Biochemist: A phenylalanine next to the target's C-terminus sits among several side chains of our nanobody. The target is 40S ribosomal protein S12 from Lygus hesperus, and numbering is sequential along each chain.

Target: MQNEQEDKQFTIDELRVVVRNSQLCNGLARGLHECVKTIDRSQGHLCILNAGLSEDNYKRVIKALCAKRNVPIVYVNSNMVLGEMVGLARLKPDGTPAKIVKCSCAVIREWGIESEARQAVSKGISASTEIFL

Starting nanobody: QVQLVETGGGLVQAGGSLRLSCAASGNFYSINAMGWYRQAPGKQRELVAAILSSGSTVYADSVQGRFTISRDNAKNAVYLQMNSLTPEDTAVYFCNAAIRRSPSSYNYERYWGQGTQVTVSS

Predicted complex (target, then binder):
């Protein structure tokens, strides 16, 4: 059984590029309240959601809204990873995070500048509406 | 290479139970997450359940409370206990894993199983 052709899925680094480009055009909703509003208004193209051990009530609400509005979801491991990805981190001199503010959810409202990473992410979310990383 | 081997599918009467197993084998450093997707004829593939290295679980709304995902880290395996099955659960079930191939890699590669058929008769 050949798995190598199916192994290629967008990576967390590719997702980071896409998120950064969305931030640069002011198209990124961050945090649960802004994300809920964005999804409910049918303005979201992709939801990035923490699947960690935090409170499941918010996770359930976000999932329901995304299903209703046909917004794909990418799950990541923790609030800290998502916080770093969306630019809520302070860096040490060696480039590693000194402090990361937790972030439970982010939604791409506008994609911003095109990239090969955007193409990879778009391909992945077309194949499945919910993806874990 | 890395392979995911699925077992446990089959034919079952409505109201019955099945247990799916998936084990990762081959040369790799660590597993970030494992889970199950399913695809019924004429439908889009959907996530059924996943368990992440943090221990967190995610379930599709349609299976919440009926399906339980669990893992055995020593065997690099994930299990899906499926109870109270209905004909709507009929699909090919695919194991999926996000796997780090080496300690020097910062990215996870995704691997898919071959799929196992689950058929629930009314």
């Amino acid at each position: 059984m050949q798995n190598e052709q199916e192994d290629k899925q967008f990576t967390i680094d590719e997702l980071r590029v896409v998120v950064r480009n969305s931030q640069l055009c002011n198209g990124l909703a961050r945090g649960l309240h802004e994300c809920v509003k964005t999804i409910d208004r049918s303005q979201g193209h992709l939801c990035i959601l923490n699947a960690g051990l935090s409170e499941d009530n918010y996770k359930r609400v976000i999932k329901a809204l995304c299903a209703k509005r046909n917004v794909p979801i990418v799950y990541v491991n923790s609030n800290m990873v998502l916080g770093e990805m969306v630019g809520l981190a302070r860096l040490k001199p060696d480039g590693t995070p000194a402090k990361i503010v937790k972030c439970s959810c982010a939604v791409i409202r506008e994609w911003g500048i095109e990239s090969e990473a955007r193409q990879a992410v778009s391909k992945g979310i077309s194949a499945s509406t919910e993806i874990f990383l | 290479q890395v392979q995911l081997v699925e077992t446990g599918g089959g034919l079952v009467q409505a109201g019955g139970s099945l247990r799916l197993s998936c084990a990762a084998s081959g040369n790799f450093y660590s597993i970030n997450a494992m889970g199950w997707y399913r695809q019924a004829p004429g439908k889009q593939r959907e996530l059924v359940a996943a368990i992440l290295s943090s221990g967190s679980t995610v379930y599709a709304d349609s299976v919440q409370g009926r399906f339980t995902i669990s893992r055995d880290n020593a065997k690099n395996a994930v299990y899906l206990q499926m109870n109270s099955l209905t004909p709507e659960d009929t699909a090919v079930y695919f194991c999926n894993a996000a796997i780090r191939r080496s300690p020097s890699s910062y990215n996870y590669e995704r691997y898919w199983g071959q799929g196992t058929q689950v058929t629930v008769s009314s």

Structural biologist: That is target F132, surrounded by binder A33, Y37, L47, A50, N96 and R110. All structures and binding changes here are computed, not measured.

Biochemist: The first candidate puts Y106H, Y108P and Y111I into CDR3. What happens?

Structural biologist: Y106 grazes target I12, Y108 grazes target T11, and Y111 has no consistent partner. Predicted binding is essentially unchanged, so the parent sequence stays. Binder H106 and N107 gain hydrogen bonds to target D13, apparently worth little here.

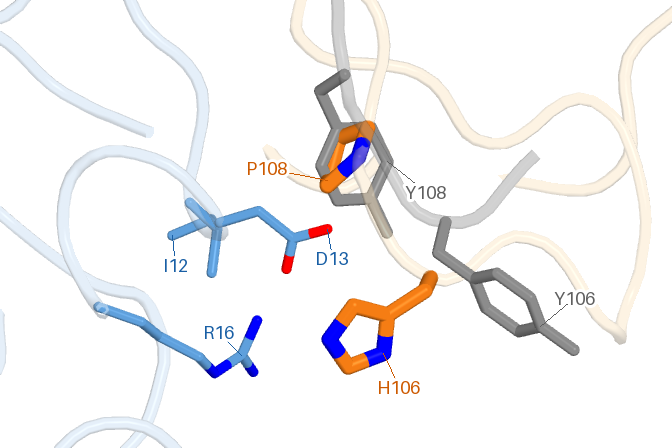
Y106H and Y108P near target I12, D13 and R16, with old side chains gray, new ones orange and target residues blue. Only one of the repeated predictions is pictured each time, with dashes for its possible hydrogen bonds; some don't hold up in repeat predictions, and the text doesn't count them.

Biochemist: What about L52I, S54I and R110Y?

Structural biologist: In CDR2, L52 rests against target A51 and N77, and S54 brushes N77. In CDR3, R110 contacts target Q9 and F132, hydrogen-bonding to the latter's backbone. Predicted binding is reduced. No reliable pose emerges, possibly because that bond is disturbed.

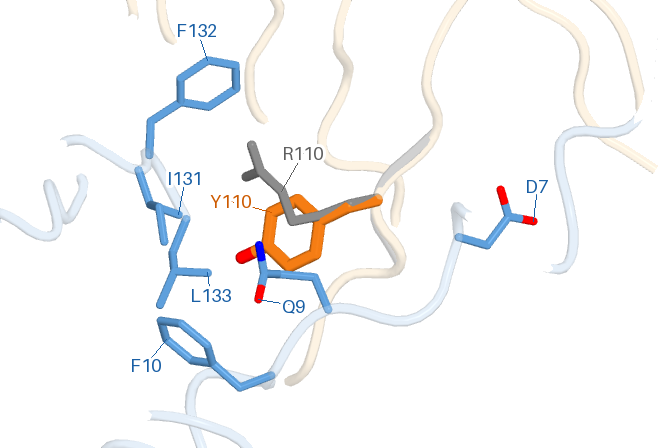
R110Y, overlaid on the parent pose, near target Q9 and F132.

Biochemist: And L52P with Y111F?

Structural biologist: Only L52 has steady contacts, with target A51 and N77. This candidate scores below the parent sequence. Its placement is uncertain; proline may distort CDR2.

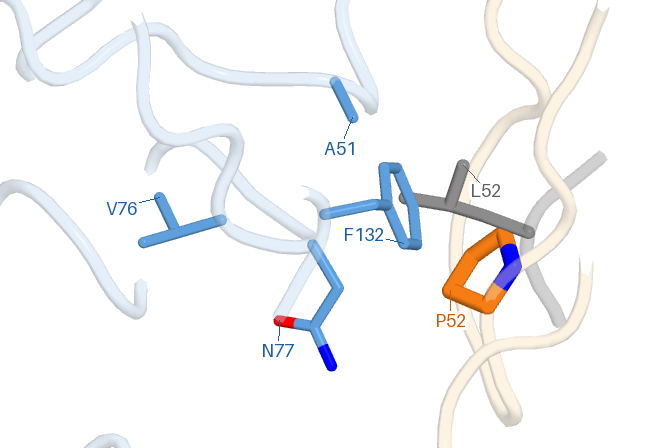
L52P beside target A51, V76, N77 and F132.

Biochemist: How do S54V and T57L fare in CDR2?

Structural biologist: The old residues lightly touch target N77 and K59, respectively. The modelled interface improves, making this the parent sequence. V54 still brushes N77, while target A51 meets binder S56 and, faintly, L57 in place of L52. These small shifts don't clearly explain the gain.

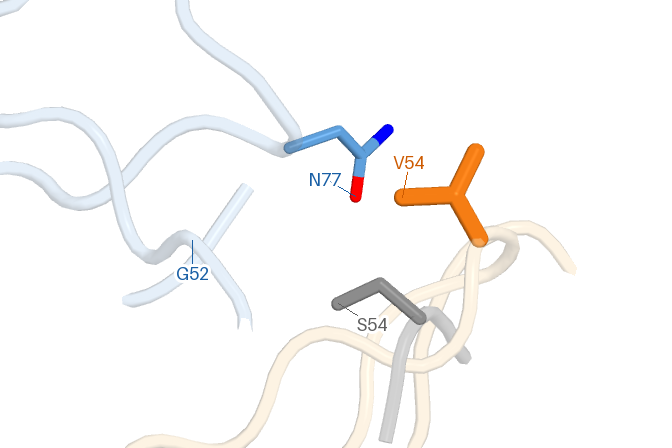
S54V near target G52 and N77.

Biochemist: Next, N32Q in CDR1 with Y106F?

Structural biologist: N32 now skims target N77 and L133, and Y106 skims target D13. This is a much poorer predicted binder. It has no dependable pose, and such faint contacts leave the cause unclear.

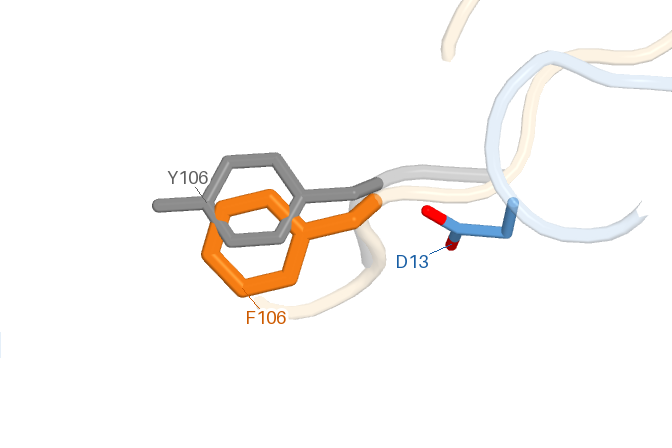
Y106F, overlaid on the parent pose, near target D13.

Biochemist: What of A33P, Y106W and R110I?

Structural biologist: A33 lies against target F132, Y106 grazes target D13, and R110 engages target D7, Q9 and F132. Predicted binding is sharply reduced. The arrangement is unresolved, but isoleucine cannot reproduce arginine's side-chain hydrogen bond, and proline may strain CDR1.

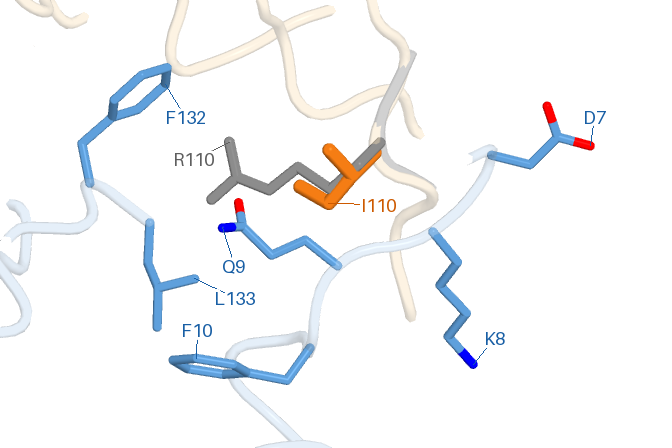
R110I, overlaid on the parent pose, near target D7, Q9 and F132.

Biochemist: Suppose the swaps are M34W, G35I and A50V?

Structural biologist: All three positions touch target F132, the CDR1 pair only slightly. The modelled interface deteriorates badly. No convincing pose remains, perhaps because the added bulk fills the space that ring needs.

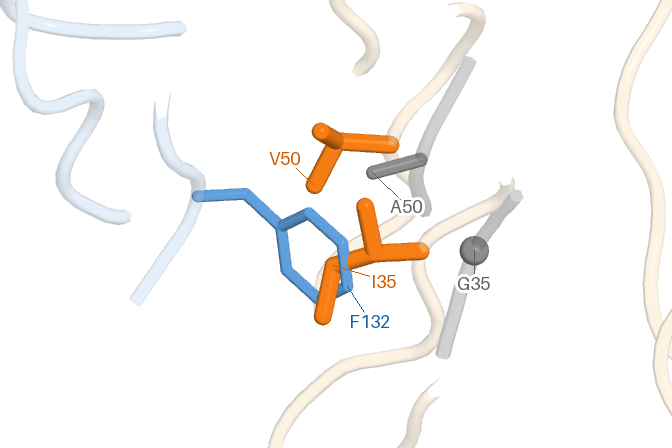
A50V and G35I, overlaid on the parent pose, beside target F132.

Biochemist: And L52E with Y106V?

Structural biologist: L52 leans on target N77, and Y106 just reaches target D13. The candidate scores far below the parent sequence. Its pose is uncertain; partly burying a charge at 52 could be costly.

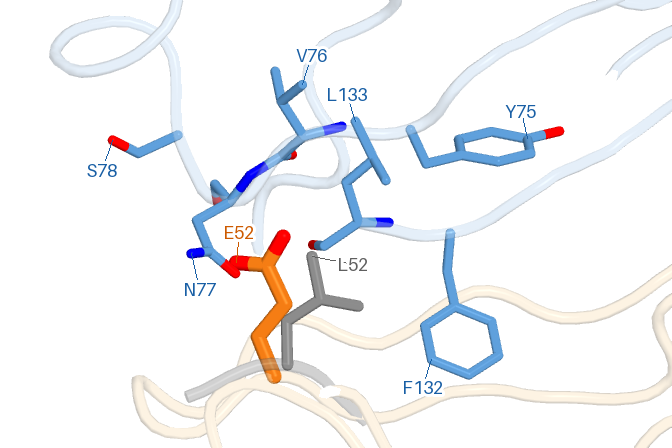
L52E, overlaid on the parent pose, near target Y75, V76 and N77.

Biochemist: What do A50L and R110W do?

Structural biologist: Both old residues contact target F132, with R110 also reaching target D7 and Q9. Predicted binding is greatly reduced. Without a trustworthy pose, crowding around F132 is only a plausible explanation.

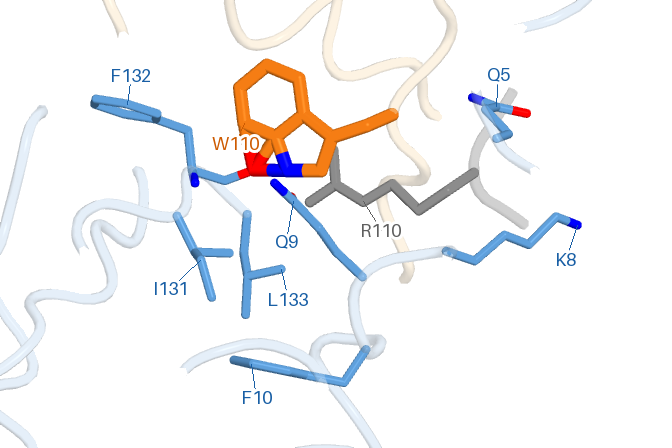
R110W near target Q9, F132 and L133.

Biochemist: How about L52F with S53E?

Structural biologist: L52 rests on target N77, to which S53 hydrogen-bonds. Predicted binding is greatly improved, and both swaps carry forward. F52 spreads across target A51, Y75, V76, N77 and F132, while E53 has no stable contact. The broad ring covering this largely nonpolar patch is a likely reason, though the swaps aren't separated.

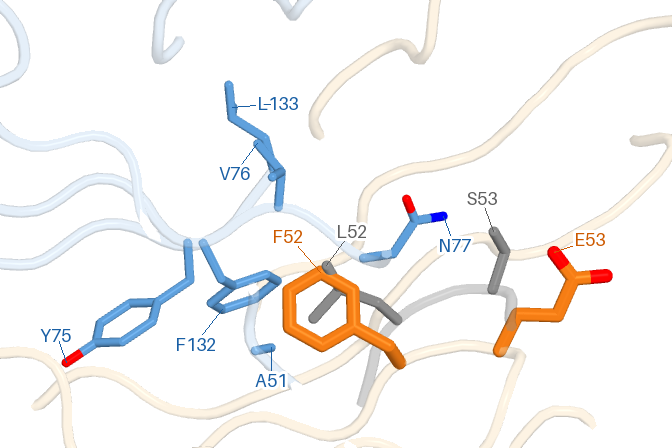
L52F and S53E near target A51, Y75, V76, N77 and F132.

Biochemist: Then S56I, L57S and R110T?

Structural biologist: S56 sits against target A51 and G52, L57 brushes target A51 and K59, and R110 holds target Q9, F132 and L133. This is a poorer predicted binder. The nanobody docks differently, with I56 on target D40 and L65 and T110 on target Y58, suggesting the original anchoring is undermined.

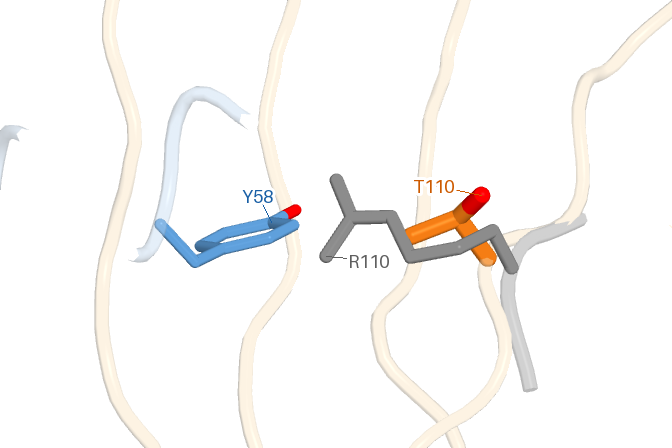
R110T near target Y58, with the parent overlaid on the candidate's pose.

Biochemist: What about E53S, V54S and S56N?

Structural biologist: E53 lacks a steady partner, V54 grazes target N77, and S56 meets target A51 and G52. The modelled interface improves, and this becomes the parent sequence. Both restored serines hydrogen-bond to N77, and N56 bonds to its backbone while keeping the old packing. Small polar groups appear to suit that asparagine.

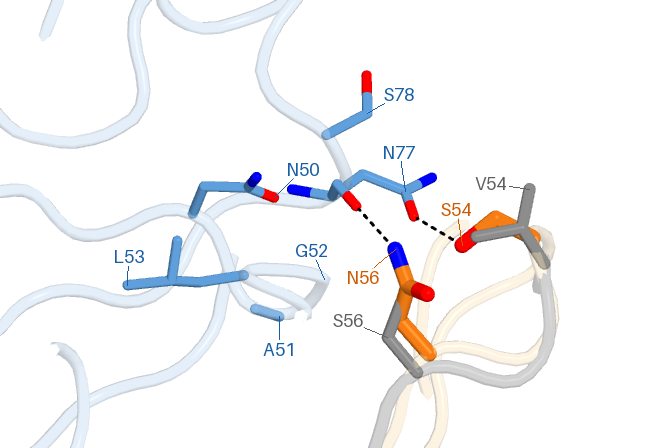
S56N and V54S near target A51, G52 and N77.

Biochemist: And N32S with G35L?

Structural biologist: N32 now hydrogen-bonds to target N77 and the L133 backbone, while G35 lightly touches target F132. The candidate scores far below the parent sequence. It cannot be placed confidently; serine may be too short for those bonds, and leucine may crowd F132.

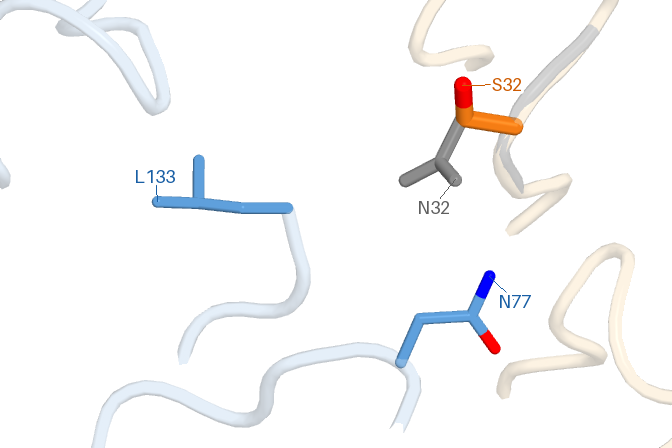
N32S, overlaid on the parent pose, near target N77 and L133.

Biochemist: What follows from F52I, Y106F and R110L?

Structural biologist: F52 covers the patch around target Y75, Y106 brushes target D13, and R110 touches target Q9 and L133 and bonds to the F132 backbone. The modelled interface deteriorates severely. No clear pose survives, conceivably because both the ring at 52 and the polar group at 110 are gone.

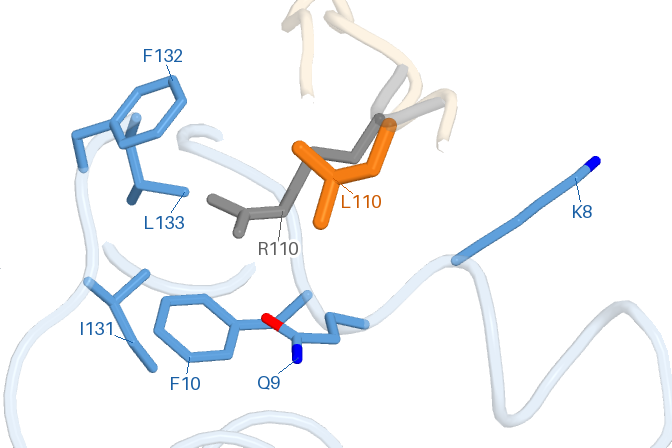
R110L, overlaid on the parent pose, near target Q9, F132 and L133.

Biochemist: How do A98I and R110S fare in CDR3?

Structural biologist: A98 grazes target L133, and R110 has those same partners. Predicted binding is strongly reduced. The geometry is uncertain, but serine probably lacks the reach, and isoleucine may crowd the target's terminus.

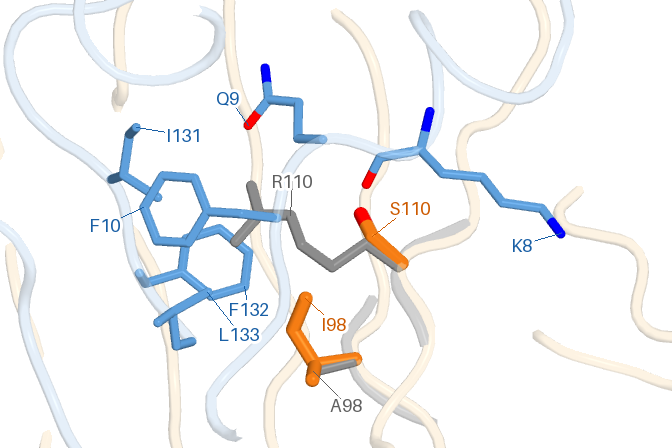
R110S and A98I, overlaid on the parent pose, near target Q9, F132 and L133.

Biochemist: And L57T, N107D and R110H?

Structural biologist: L57 skims target A51 and K59. N107 contacts target T11 and D13, hydrogen-bonding to T11, and R110 still spans target Q9, F132 and L133. This is a better predicted binder and becomes the parent sequence. T57 keeps the light contacts, H110 lies against all three of arginine's partners, and D107 adds a bond to the D13 backbone, despite the nearby like charge. That bond and histidine's packing may offset several losses: the bond from 110 to F132, binder N56's bond to target N77, and packing by binder F52 on F132 and W112 on Q9. No single swap can be credited.

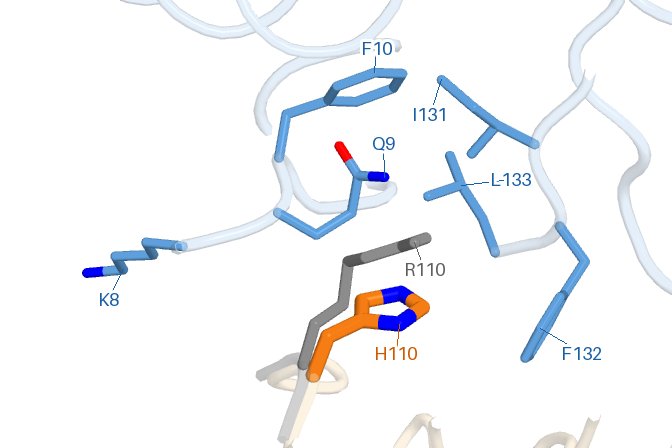
R110H beside target Q9, F132 and L133.

Biochemist: What about A50P, S53Y and Y108F?

Structural biologist: A50 contacts target F132, S53 bonds to target N77, and Y108 brushes target T11. Predicted binding is about the same, so the parent sequence stands. P50 retains the F132 contact, Y53 loses the bond, and F108 settles on target I12, so gains and losses may cancel.

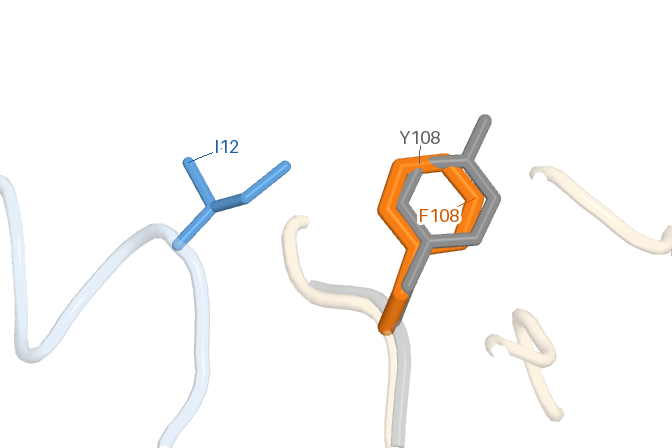
Y108F beside target I12.

Biochemist: Which design is best overall?

Structural biologist: The one carrying L52F, S56N, N107D and R110H, with positions 53, 54 and 57 back at their starting residues. It is a far better predicted binder than the start, with a confidently modelled interface.

Its sequence: QVQLVETGGGLVQAGGSLRLSCAASGNFYSINAMGWYRQAPGKQRELVAAIFSSGNTVYADSVQGRFTISRDNAKNAVYLQMNSLTPEDTAVYFCNAAIRRSPSSYDYEHYWGQGTQVTVSS

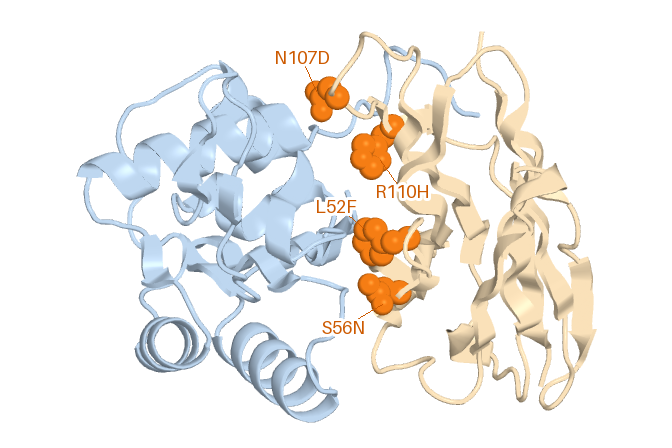
The final complex, with the target pale blue, the binder pale orange and side chains that differ from the start as orange spheres.

Biochemist: So what does this target want from a binder?

Structural biologist: The predictions favor a roomy cradle for target F132, lined by binder A33, Y37, L47, N96 and a compact residue at 50, either alanine or proline. They favor phenylalanine at binder 52 over target A51, Y75 and V76, and small polar residues around target N77, notably binder N32, S53 and S54, though S53 is replaceable. Binder N56 covers target A51 and G52. In CDR3, they favor aspartate at 107 against target T11 and D13, and histidine or arginine at 110 bridging target Q9 and the C-terminus.

They disfavor bulky aliphatic residues at binder 35 and 50, replacing N32, isoleucine, proline or glutamate at 52, and hydrophobic or short side chains at 110. Those swaps all come in combinations, so each warning is an inference.